Editing an antibody Fv against a HicA family toxin

The target is a HicA family addiction module toxin from Campylobacterota, possibly a single domain of it: MVSKSNLTEKELISYVNSIGYKFERLNKGNHRVYKQENKKILIIPVDKKKLVKLGLLYSILKNINVSKIEFINYIN

The starting Fv, numbered sequentially along each chain: VH: QVQLQHSGGGLEQPGGSLRISCAASGFTFSDFRTSWVRQAPGKGLQWVSTIGIFRNRKHYADSVRGRFTVSRDTSKNMVYLQMNSLRVEDTALYYCVKWTFRIGFWGQGTLVTVSS VL: DIQMTQSPATLSVSPGETVTLSCRASQSVLNFLAWYRHKAGQAPMILVSGASTRQSGAPARFSGSGYGTEFTLTITSLQSEDFAVYYCLQYAIVGRTFGQGTKVEVK

All structures and changes in binding here are computed predictions, and none has been confirmed by measurement.

Q: What happens on changing heavy-chain arginine 33 to asparagine and light-chain phenylalanine 32 to leucine?

A: The variant is more likely to bind, by the model, and becomes the baseline. The starting Fv has no reliable placement on the target. Now Asn33 in CDR-H1 lies against the target's Tyr74 and hydrogen-bonds to its backbone, while Leu32 in CDR-L1 touches the target's Glu70. Smaller side chains may let the loops approach this helix, though either edit could be responsible.

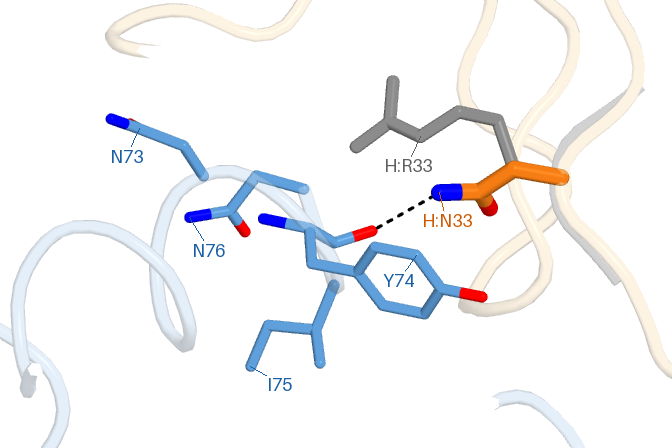
Heavy-chain arginine 33 to asparagine near target Asn73 and Tyr74, with the old side chain gray, the new one orange and target residues blue. The close-ups each come from a single predicted structure, whose polar contacts are dashed; a bond that most other predictions lack is treated as absent in the text.

Q: How about heavy-chain phenylalanine 54 to leucine with light-chain alanine 92 to leucine?

A: Predicted affinity is lower, so the baseline stays. Phe54 in CDR-H2 rests on the target's Glu11 and Ile75, and the backbone of Ala92 in CDR-L3 hydrogen-bonds to the target's Asn73. The variant cannot be placed with confidence, leaving no new contacts to explain the loss.

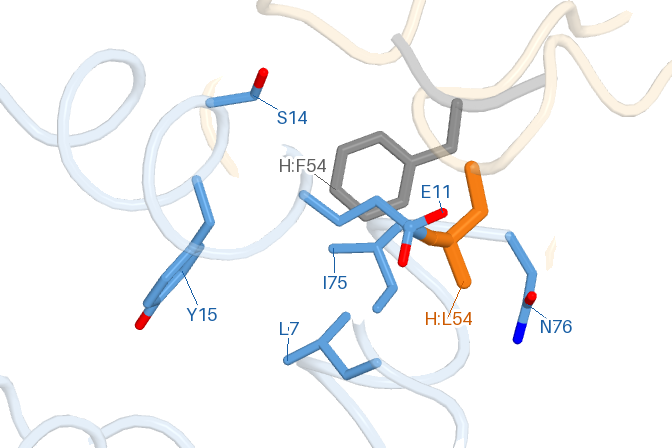
Heavy-chain phenylalanine 54 to leucine near target Glu11 and Ile75.

Q: What follows from heavy-chain arginine 102 to asparagine and light-chain leucine 32 to tyrosine?

A: This pair is predicted to diminish binding sharply and is dropped. Both original residues meet the target's Glu70, Arg102 in CDR-H3 through a salt bridge and Leu32 through packing. The variant's pose is uncertain, but asparagine cannot supply the positive charge, and tyrosine may crowd the site.

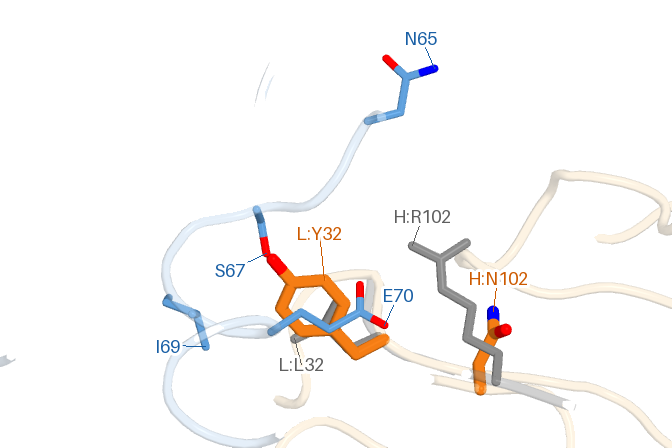
Heavy-chain arginine 102 to asparagine and light-chain leucine 32 to tyrosine, overlaid on the baseline's pose near target Ile69 and Glu70.

Q: What does heavy-chain glycine 52 to lysine do on its own?

A: It is predicted to boost binding and joins the baseline. Gly52 in CDR-H2 makes no lasting contact, whereas Lys52 hydrogen-bonds to the backbone of the target's Asn73 and Tyr74 and lies against Asn76. Heavy-chain Phe54 also gains the target's Tyr15. Backbone carbonyls at a helix's end often lack partners, which probably suits lysine's long, positively tipped side chain.

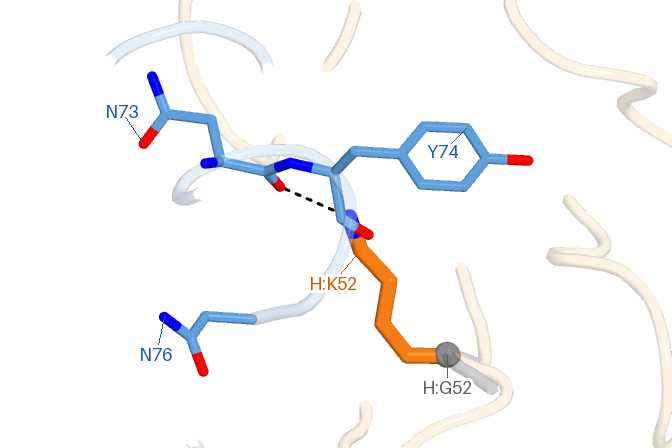
Heavy-chain glycine 52 to lysine near target Asn73, Tyr74 and Asn76.

Q: Suppose we change heavy-chain lysine 52 to arginine and heavy-chain phenylalanine 101 to tyrosine?

A: The variant is much less likely to bind, by the model, and neither edit stays. In the baseline, Lys52 bonds to the target's backbone, and Phe101 in CDR-H3 sits against the target's Ile19, Val66, Glu70 and Tyr74. No dependable pose emerges for the variant. Both edits look conservative, but arginine's broader tip or tyrosine's hydroxyl may fit poorly.

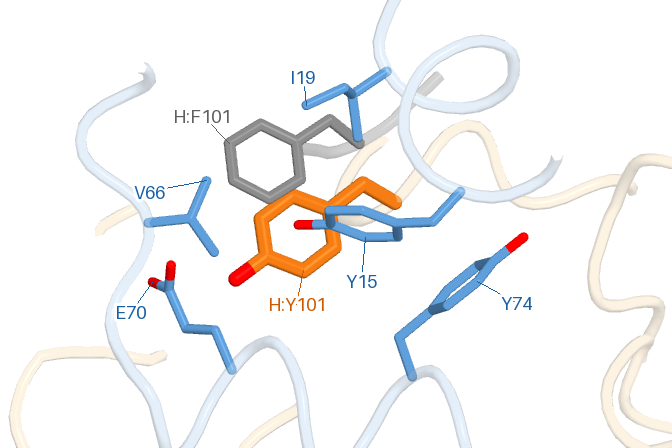
Heavy-chain phenylalanine 101 to tyrosine near target Ile19, Val66, Glu70 and Tyr74.

Q: What about heavy-chain threonine 100 to valine with light-chain valine 94 to glycine?

A: Predicted affinity is higher, and both edits enter the baseline. Thr100 and Val100 in CDR-H3 each touch the target's Ile19, but valine trades a hydroxyl for a methyl, plausibly a better match for that nonpolar neighbor. Val94 in CDR-L3 only grazes the target's Asn73 and Asn76. Gly94 makes a backbone hydrogen bond to Asn73, while light-chain Ala92 loses its own. The two contributions cannot be separated.

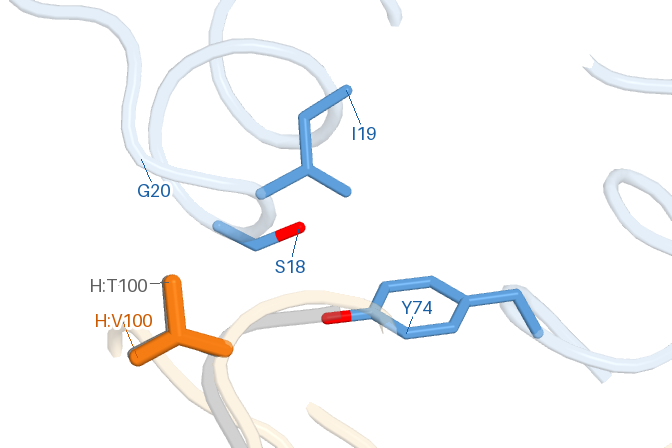
Heavy-chain threonine 100 to valine near target Ser18 and Ile19.

Q: How does heavy-chain phenylalanine 101 to tyrosine fare alongside light-chain asparagine 31 to serine?

A: Predicted affinity falls steeply, and the baseline holds. Tyr101 keeps the packing on the target's Ile19, Val66 and Glu70 and adds a hydrogen bond to Glu70, but loses Phe101's backbone bond to the target's Tyr74. Heavy-chain Phe54 leaves the target's Ser14, and the bond to target Asn73 shifts from light-chain Gly94 back to Ala92. Neither Asn31 nor Ser31 in CDR-L1 steadily touches the target, so tyrosine is the likelier cause.

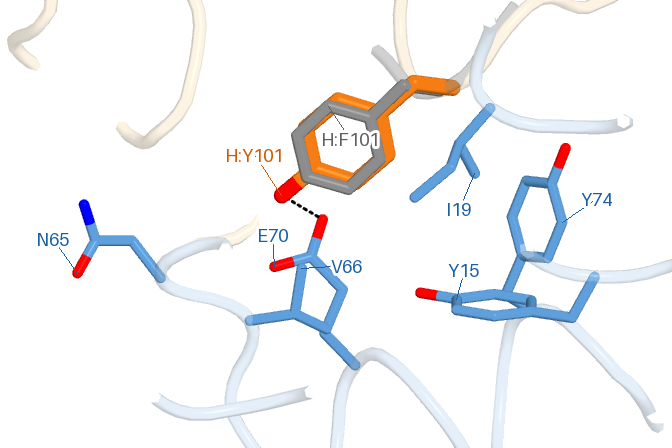
Heavy-chain phenylalanine 101 to tyrosine near target Val66, Glu70 and Tyr74.

Q: And heavy-chain phenylalanine 54 to isoleucine with light-chain leucine 30 to serine?

A: By the model, this variant is more likely to bind, making it the baseline. Ile54 keeps the target's Glu11 and Ile75 but gives up Phe54's contacts with Ser14 and Tyr15. In CDR-L1, Leu30 touches the target's Ile69, whereas Ser30 has no steady partner. The interface loses contacts, so they do not explain the gain.

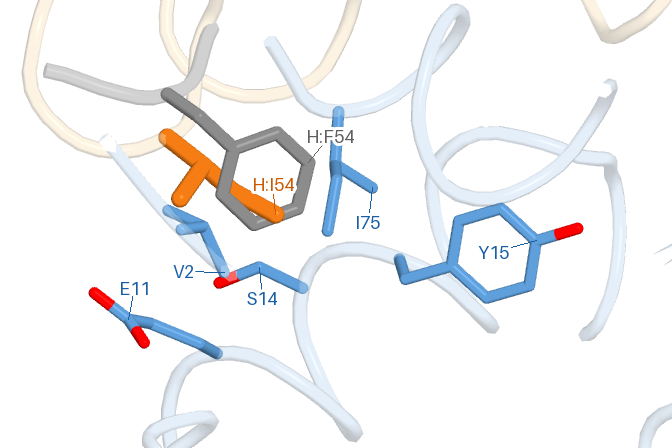
Heavy-chain phenylalanine 54 to isoleucine near target Glu11, Ser14, Tyr15 and Ile75.

Q: What if we change heavy-chain isoleucine 54 to phenylalanine and heavy-chain phenylalanine 101 to isoleucine?

A: The edits are predicted to diminish binding greatly and are discarded. Phe54 regains the target's Ser14 and Tyr15. Ile101 keeps the target's Ile19 and Val66 but loses Glu70 and the bond to Tyr74. Heavy-chain His59 and light-chain Arg96 also lose packing, although heavy-chain Asn33 gains some. Since earlier baselines carry Phe54, the shorter reach of Ile101 seems the likelier problem.

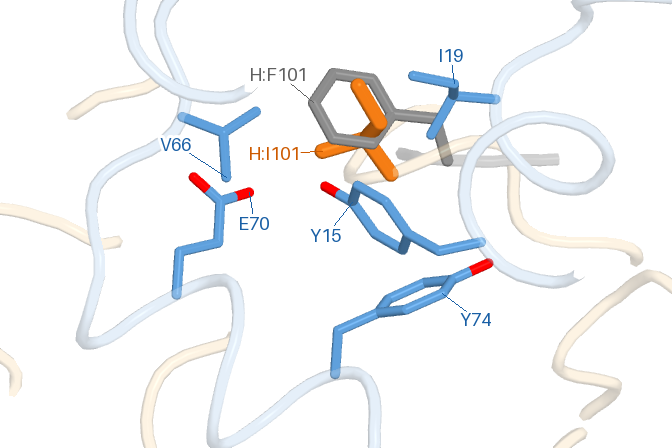
Heavy-chain phenylalanine 101 to isoleucine near target Ile19, Val66 and Glu70.

Q: Where do heavy-chain asparagine 33 to threonine and light-chain alanine 92 to leucine lead?

A: To much lower predicted affinity, so the baseline is unchanged. Thr33 only brushes the target's Tyr74, losing Asn33's hydrogen bond. Where Ala92 skims the target's Ile69 and Asn73, Leu92 takes over light-chain Gly94's backbone bond to Asn73. Heavy-chain Phe101 loses the target's Glu70 and Tyr74, while heavy-chain Ile53, Ile54 and Arg102 pick up other contacts. Either edit may be shifting the Fv into a poorer fit.

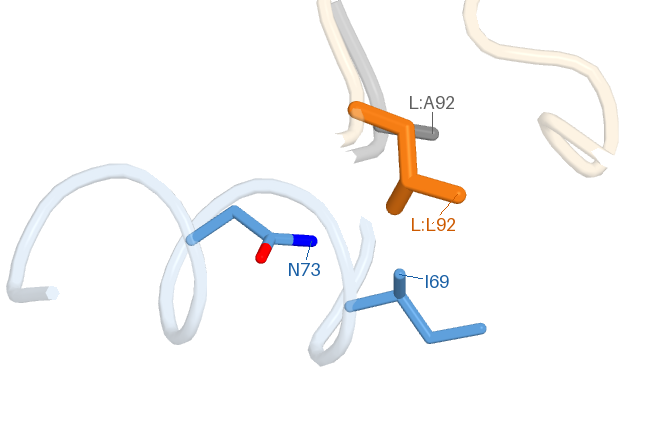
Light-chain alanine 92 to leucine near target Ile69 and Asn73.

Q: What comes of heavy-chain isoleucine 54 to arginine plus light-chain isoleucine 93 to asparagine?

A: Binding becomes far less likely, by the model, and both are set aside. Ile54 rests on the target's Glu11 and Ile75, while Ile93 in CDR-L3 hardly reaches the target's Asn73. The variant has no trustworthy pose. Arginine might seem a natural partner for Glu11, but its charge may sit badly beside nonpolar Ile75 and the neighboring heavy-chain Arg55.

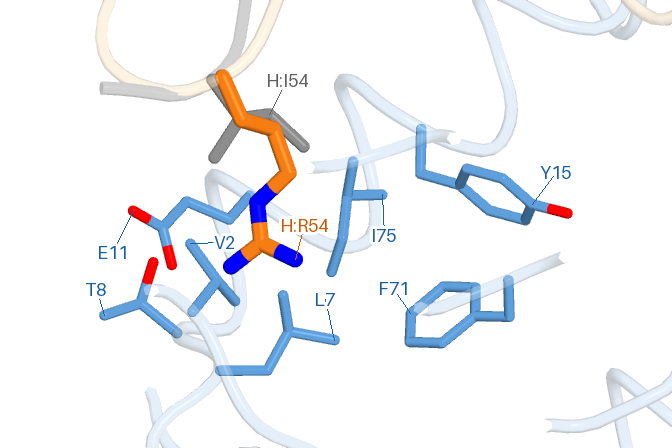
Heavy-chain isoleucine 54 to arginine, overlaid on the baseline's pose near target Glu11 and Ile75.

Q: What is the effect of heavy-chain phenylalanine 32 to histidine and heavy-chain arginine 55 to phenylalanine?

A: Predicted affinity is lower, and we keep the baseline. His32 in CDR-H1 touches the target's Ser18 just as Phe32 does. Arg55 in CDR-H2 forms a salt bridge with the target's Glu11, bonds to the Asn6 backbone and touches Val2, whereas Phe55 merely packs against the target's Glu11, Ile75 and Asn76. Among other shifts, heavy-chain Lys52 loses its bond to target Tyr74. The new packing probably cannot replace those polar links.

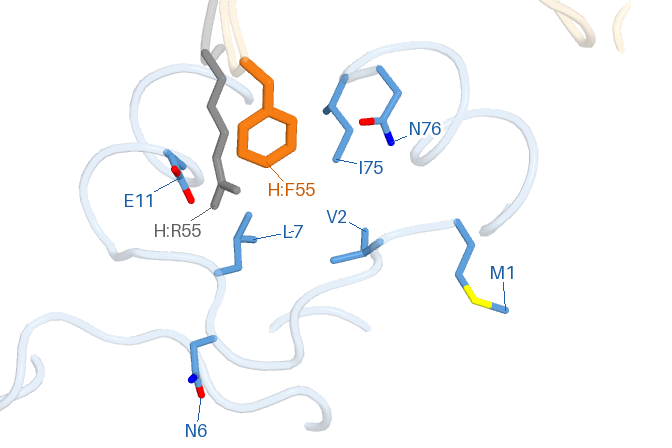
Heavy-chain arginine 55 to phenylalanine near target Val2, Asn6 and Glu11.

Q: How do heavy-chain histidine 59 to tyrosine and heavy-chain phenylalanine 101 to methionine compare?

A: They are predicted to diminish binding substantially, and neither is kept. Tyr59 in CDR-H2 preserves His59's packing and hydrogen bond with the target's Asn76. Met101 retains the target's Ile19, Val66 and Glu70 and adds Tyr15, but loses the backbone bond to Tyr74. Heavy-chain Arg55 also loses its bond to target Asn6. A flexible side chain may brace CDR-H3 less well than a rigid ring, though Tyr59 could contribute.

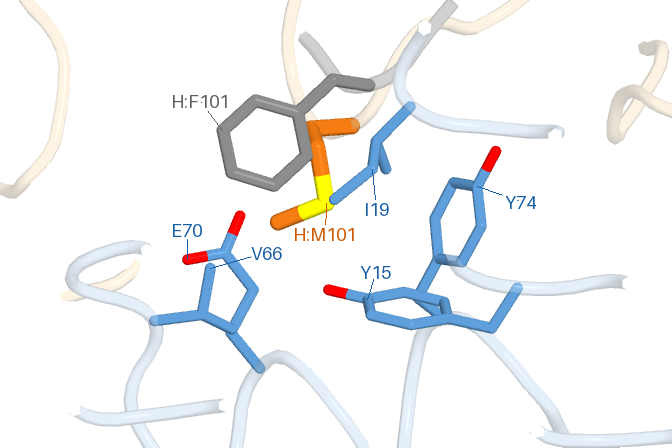
Heavy-chain phenylalanine 101 to methionine near target Tyr15, Ile19 and Val66.

Q: What do we get from heavy-chain lysine 52 to arginine with heavy-chain arginine 102 to tyrosine?

A: The variant is far less likely to bind, by the model, so the baseline stands. Its placement is unresolved. Tyrosine cannot reproduce Arg102's salt bridge to the target's Glu70, and arginine may not fit where Lys52 meets the backbone of target Asn73 and Tyr74. Either could explain the loss.

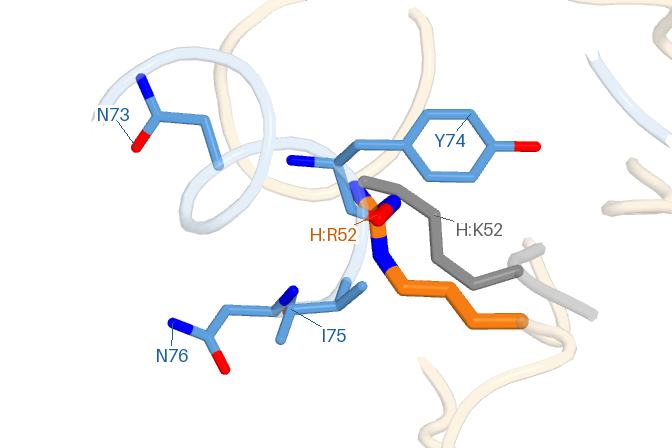
Heavy-chain lysine 52 to arginine near target Asn73, Tyr74 and Asn76.

Q: What happens with heavy-chain arginine 55 to valine and heavy-chain phenylalanine 101 to isoleucine?

A: Predicted affinity is much lower, and the edits are dropped. The model finds no convincing pose. Valine lacks the charge and length with which Arg55 reaches the target's Glu11 and Asn6, and isoleucine lacks the ring that Phe101 sets against the target's Ile19, Val66 and Glu70. Two anchors may be weakened at once.

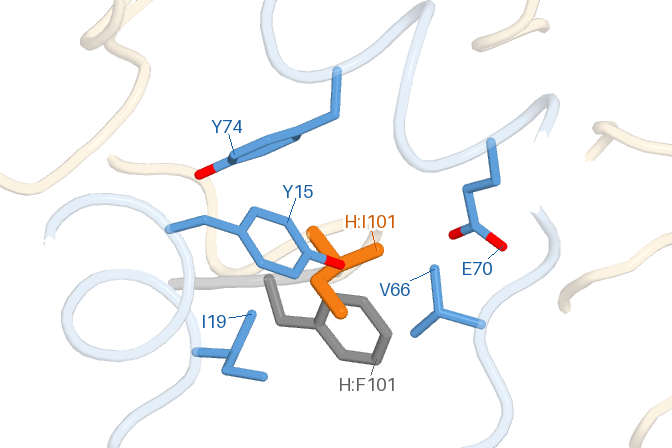
Heavy-chain phenylalanine 101 to isoleucine near target Ile19, Val66, Glu70 and Tyr74.

The best design carries heavy-chain Asn33, Lys52, Ile54 and Val100 with light-chain Ser30, Leu32 and Gly94. It has a confidently modelled interface and is far more likely than the start to bind, by the model.

Its sequence is: VH: QVQLQHSGGGLEQPGGSLRISCAASGFTFSDFNTSWVRQAPGKGLQWVSTIKIIRNRKHYADSVRGRFTVSRDTSKNMVYLQMNSLRVEDTALYYCVKWVFRIGFWGQGTLVTVSS VL: DIQMTQSPATLSVSPGETVTLSCRASQSVSNLLAWYRHKAGQAPMILVSGASTRQSGAPARFSGSGYGTEFTLTITSLQSEDFAVYYCLQYAIGGRTFGQGTKVEVK

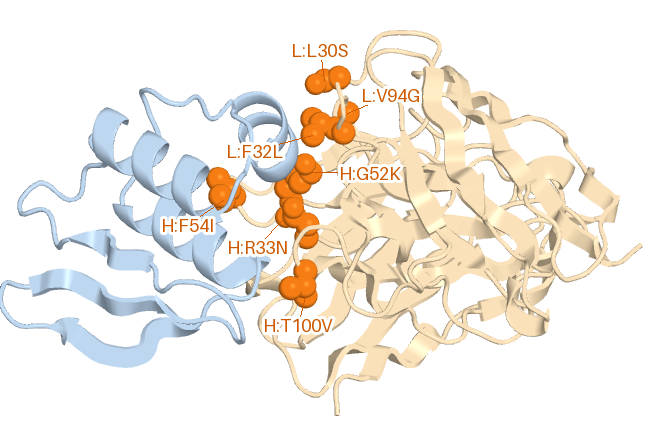
The final complex, with the target pale blue, the binder pale orange and side chains that differ from the start as orange spheres.

So what does this target want? The predictions favor hydrogen-bond partners at the end of its last helix: heavy-chain Asn33 and Lys52 for the backbone around Asn73 and Tyr74, heavy-chain Arg57 and His59 for Asn76, and the backbone of light-chain Gly94 for Asn73. Only the benefit of Lys52 is shown in isolation.

They also favor nonpolar packing, with heavy-chain Val100 and Phe101 at the target's Ile19 and Val66, heavy-chain Ile54 at its Ile75, and light-chain Leu32 at its Ile69 and Glu70. Positive charges from heavy-chain Arg55 and Arg102 complement the target's Glu11 and Glu70.

The predictions argue against replacing heavy-chain Phe101, even with tyrosine, or removing either salt bridge. Arginine at heavy-chain 52 or 54, tyrosine at light-chain 32 and leucine at light-chain 92 also appear only in variants with lower predicted affinity. Each of these warnings comes from paired edits, so individual blame remains an inference.